Editing a minibinder against an archaeal Toprim protein

A tyrosine stands out from a helix of the target, a Toprim domain-containing protein from Archaea. Beside it lie leucines, an isoleucine and a phenylalanine, with a loop of serine and glycine at one edge. The binder is a helical minibinder of 76 residues. Every structure and every verdict on binding here comes from computation, not experiment.

Target sequence: MQDAKEKLDVLNHFIESLSSLTTEYCILVEGRKDMLSLKALGVSSKVLSLKSWKGSLISKLEEIEEPNLIVLTDLDEEGEYLASLIYRFLNGSKHVILEYRNMLKKRFKGELKGIEELPKLQSRLCRILKNVHCGSALTPDLTEP

Starting binder: MERLRRAFLSMDAAIMAKIMLILINDLEKNAPPEEAKRHGQGLLEIFEEKRKQNGGTPMSDDDKKVLERLKKLAAQ

Each variant is made from, and compared with, the parent sequence, meaning the best design so far.

What happens when N30W and E35K are made together? The variant underperforms in silico. In the binder's second helix, W30 keeps the backbone hydrogen bond that asparagine makes to the target's G55. In the third, K35 bonds to the target's S59 but gives up glutamate's bond to S56. That loss may matter, though neither edit is isolated.

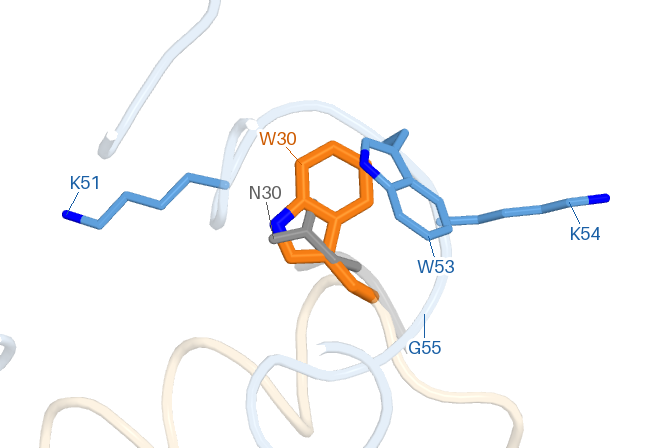
N30W near the target's K51, W53, K54 and G55, with the old side chain gray, the new one orange and target residues blue. Dashes in these pictures mark polar contacts in a single prediction; the text goes by what most predictions agree on, which may be fewer bonds.

How do E35D and L43V fare as a pair? Predicted affinity is lower. Aspartate keeps the charge but only grazes the target's G55 and S59, probably too short for glutamate's hydrogen bonds. V43, also in the third helix, brushes the target's I58, where leucine has no lasting contact. Either edit could be responsible.

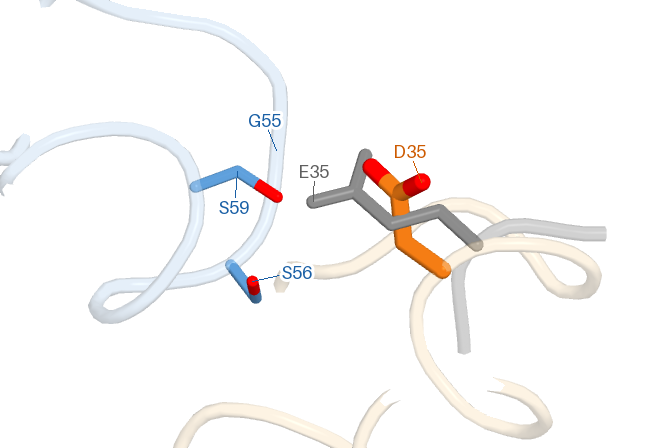
E35D beside the target's G55, S56 and S59.

What about R3Y with E35K? This variant ranks far lower. Y3, in the first helix, rests against the target's F89 as arginine does, while K35 loses both serine bonds. The binder's S10 gains a hydrogen bond to the target's R88, evidently too little to compensate.

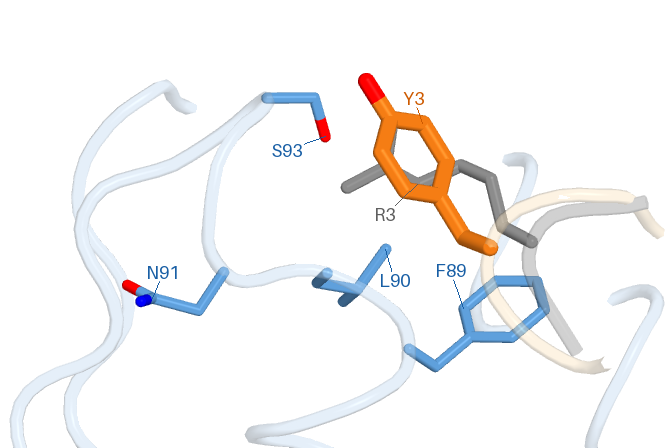
R3Y with the target's F89, L90, N91 and S93.

What does N30E do alone? It is predicted to be harmful. The backbone bond to the target's G55 disappears, and glutamate only skims G55 and S56. Since side chains take no direct part in that bond, the edit presumably shifts how the helix end meets the loop.

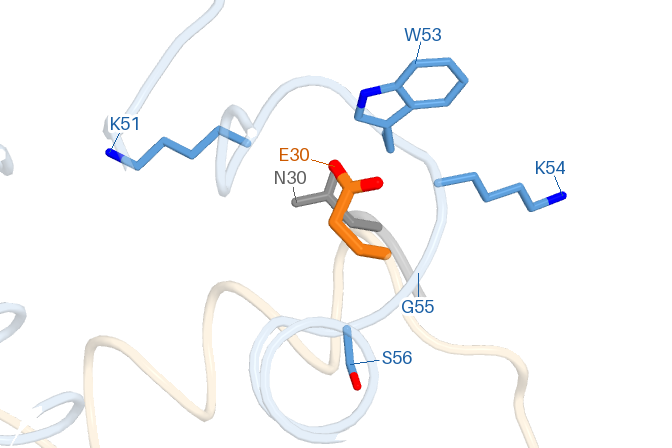
N30E near the target's K54, G55 and S56.

How does the binder take F8Y and L27F? The combination is computed to be unfavorable. Y8, in the first helix, loses a faint contact with the target's L85, while F27, in the second, presses on the target's S56. The binder's S10 gains a bond to R88, but its N30, E35 and H39 lose their links to the target's G55, S59 and I58, respectively. The larger ring at 27 may crowd the loop, although it is not tested alone.

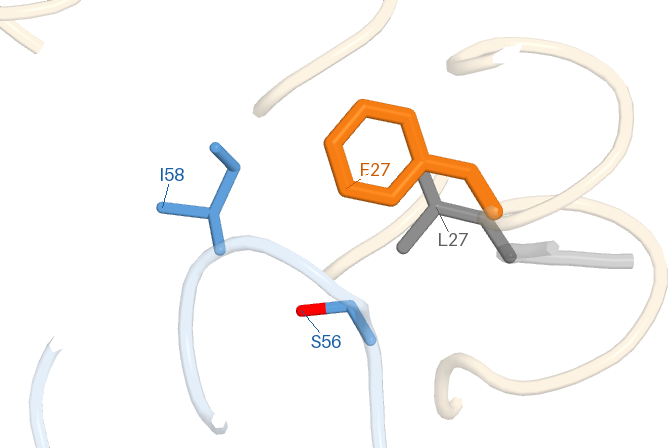
L27F beside the target's S56 and I58.

What follows from I15L and H39Q? The variant outperforms in silico and becomes the parent sequence. L15, in the second helix, lies against the target's Y81 just as isoleucine does. In the third helix, Q39 trades histidine's contact with the target's I58 for a hydrogen bond to S56. A flexible amide suits a serine hydroxyl, and leucine favors helices, so either edit may contribute.

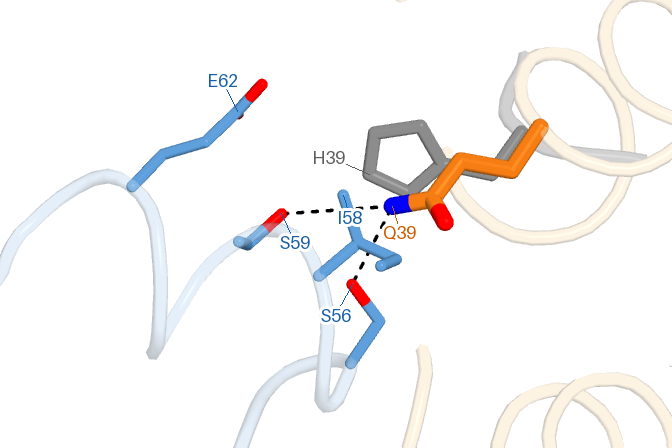
H39Q with the target's S56, I58, S59 and E62.

Does K18R change anything? It is predicted to be harmless, but no better, so lysine stays. Arginine keeps this second-helix position against the target's Y81 and adds a salt bridge to E77, while the binder's R3 loses a bond to the backbone of the target's F89. The two changes may offset each other.

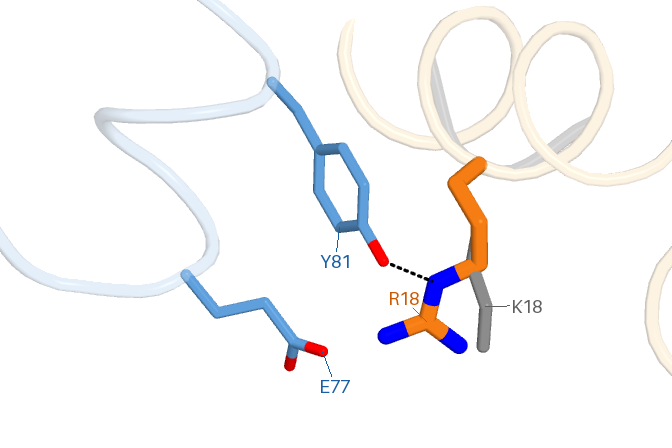
K18R beside the target's E77 and Y81.

And D26E, further along that helix? Predicted affinity is about the same, and the edit is not kept. Aspartate touches the target's S56 and L57 and bonds to the L57 backbone. The longer glutamate drops that bond and leans on K51 and L57, and the binder's R3 again loses its bond to F89. Aspartate's hydrogen bond thus appears dispensable.

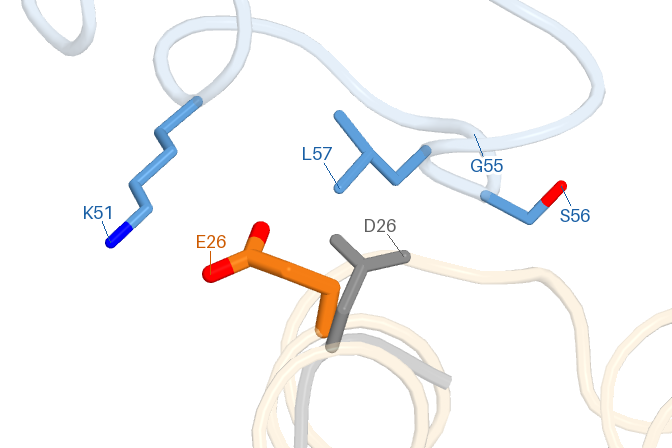
D26E with the target's K51, G55, S56 and L57.

What is the effect of K18W? The variant underperforms badly in silico. Tryptophan still meets the target's Y81, so the contacts do not explain the drop. Because lysine and arginine both serve, a flexible, positive side chain may be what suits this spot near the target's glutamates.

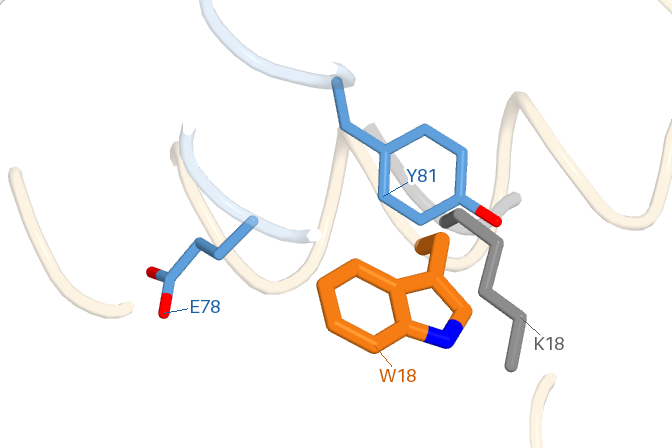
K18W beside the target's E78 and Y81.

Where does I22S leave the design? It ranks much lower. From the middle of the second helix, isoleucine fits against the target's E78, Y81 and L82, whereas serine holds none of them. A small polar group probably leaves this largely nonpolar patch uncovered.

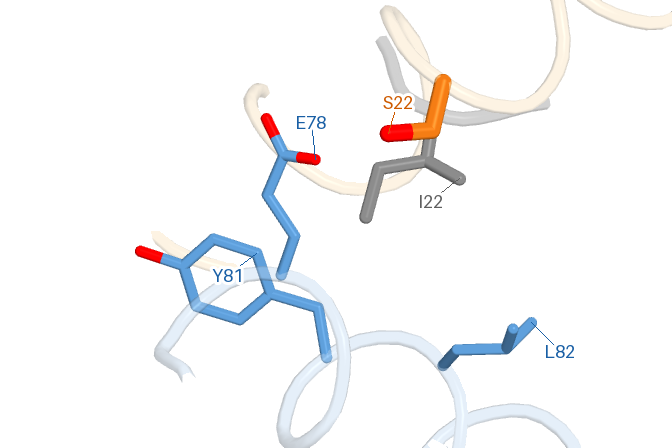
I22S with the target's E78, Y81 and L82.

How does I19V compare? Predicted affinity is higher, and the edit is carried forward. In the parent sequence this second-helix isoleucine contacts the target's L85; valine contacts both L85 and Y81. The binder's A7 also reaches the target's F89 and its S10 hydrogen-bonds to R88, though R3 loses its bond to F89. Removing one carbon may let the helices settle closer.

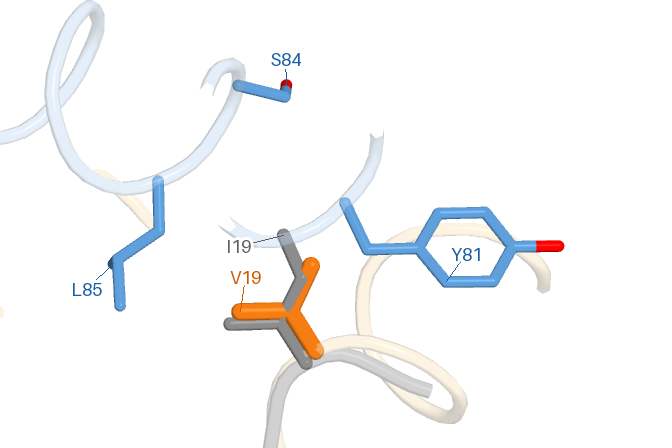
I19V beside the target's Y81, S84 and L85.

What comes of E35L? It is computed to be favorable and joins the parent sequence. Leucine gives up a hydrogen bond to the target's S56 and nestles against G55. The binder's N30 and A31 gain backbone bonds to that glycine, and its I22 gains contact with the target's L82. Glycine leaves the backbone exposed, and a nonpolar neighbor may help shield such bonds from water.

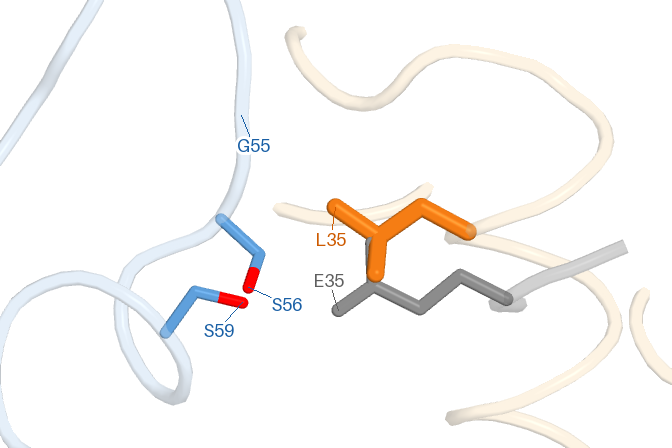
E35L with the target's G55, S56 and S59.

What does L4F do in the first helix? It is predicted to be harmful. Phenylalanine keeps leucine's contacts with the target's I58 and F89 and adds L61, E62 and L85. The binder's M1 also engages the target's I58 and E62, but its A7 leaves F89. The ring may wedge the helix out of position despite touching more of the target.

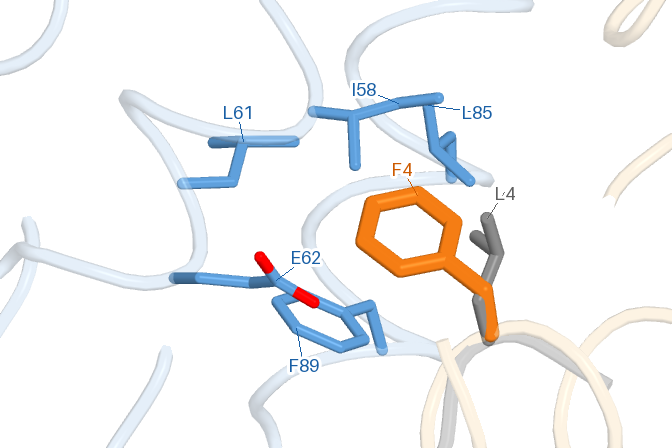
L4F among the target's I58, L61, E62, L85 and F89.

How about A31E, in the loop after the second helix? Predicted affinity is far lower. Glutamate bonds to the side chain and backbone of the target's S56, but alanine's backbone bond to G55 is gone. The binder's N30 and L35 also lose G55, and its Q39 loses S56. The larger, charged group seems to displace a whole network.

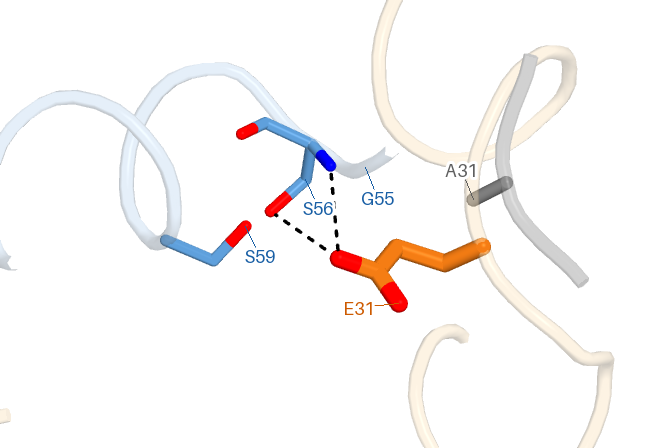
A31E beside the target's G55, S56 and S59.

What happens with L23W? The edit is computed to be strongly unfavorable. Tryptophan meets the same target residues as this second-helix leucine: L57, I58 and L85. The binder's F8 gains contact with L85, but its L4, A7 and I22 come away from the target's I58, F89 and L82, respectively. The bulky ring likely props the surfaces apart.

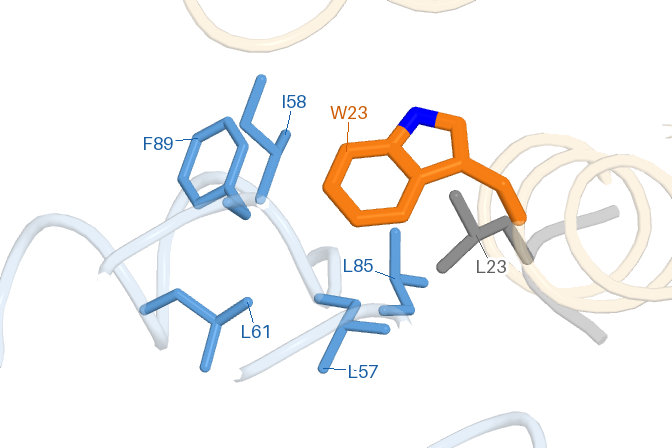
L23W among the target's L57, I58, L61, L85 and F89.

How does L35K turn out? It ranks lower. Lysine hydrogen-bonds to the target's S59 instead of resting on G55. The binder's N30 loses its bond to G55, and its A7 and I22 lose the target's F89 and L82. As with glutamate, a serine bond seems worth less than leucine's fit against the glycine.

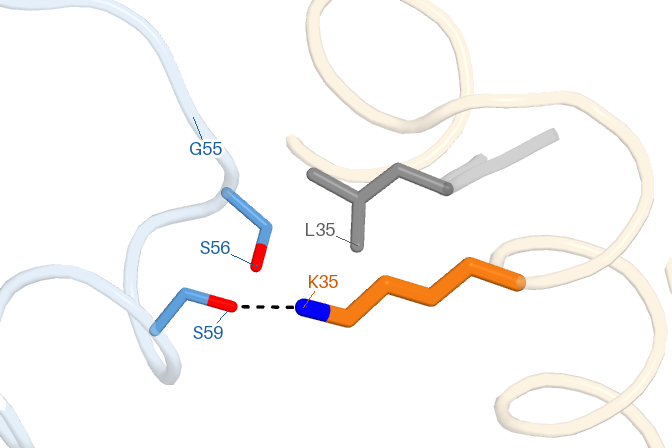
L35K with the target's G55, S56 and S59.

What does M11E do? It underperforms severely in silico. Methionine, in the loop after the first helix, lies against the target's L85 and R88. The variant yields no reliable model of the complex, so glutamate's contacts are unknown. One might expect it to pair with the arginine, but losing nonpolar cover for the leucine plausibly costs more.

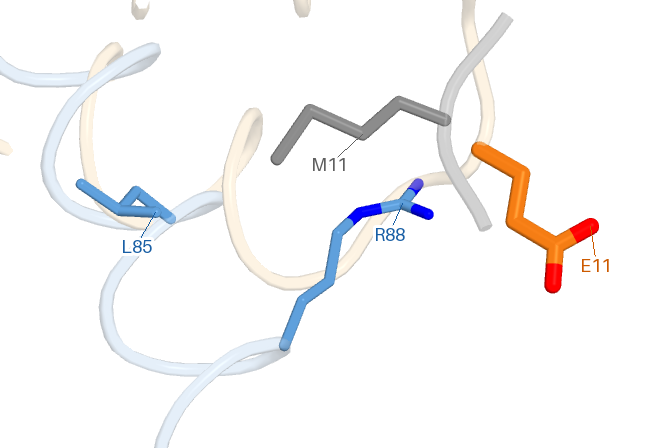
M11E near the target's L85 and R88, with the variant laid onto the earlier design's pose.

The best design overall carries I15L, I19V, E35L and H39Q. It ranks far higher than the start, and its interface is predicted with confidence.

Final binder: MERLRRAFLSMDAALMAKVMLILINDLEKNAPPELAKRQGQGLLEIFEEKRKQNGGTPMSDDDKKVLERLKKLAAQ

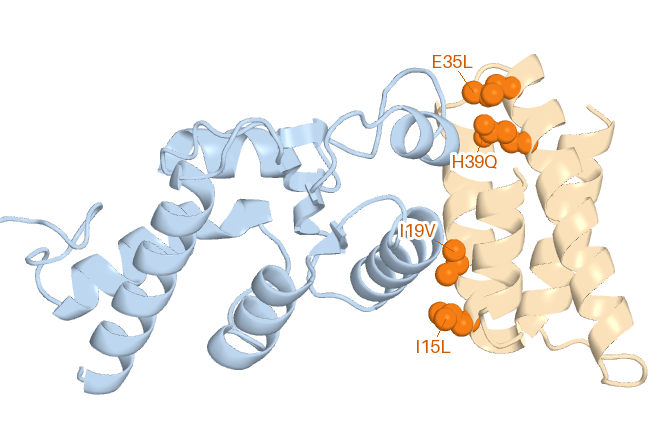
The final complex, with the target pale blue, the binder pale orange and side chains that differ from the start as orange spheres.

What does this target want from a binder? The predictions favor closely fitted nonpolar side chains over its I58, Y81, L82, L85 and F89. On the binder, that means leucine at 4 and 23, methionine at 11, valine at 19 and isoleucine at 22, with L15 alongside and lysine or arginine at 18.

At the target's G55 and S56 loop, they favor backbone hydrogen bonds from the binder's N30 and small A31, flanked by leucine at 35 and either acidic residue at 26. Glutamine at 39 bonds to the target's serines in the final model, though it is tested only together with L15.

The predictions disfavor large rings at binder positions 4, 18 and 23, serine at 22, glutamate at 11, 30 or 31, and charged replacements for L35. An added contact is a poor guide on its own, especially when it costs neighboring residues theirs.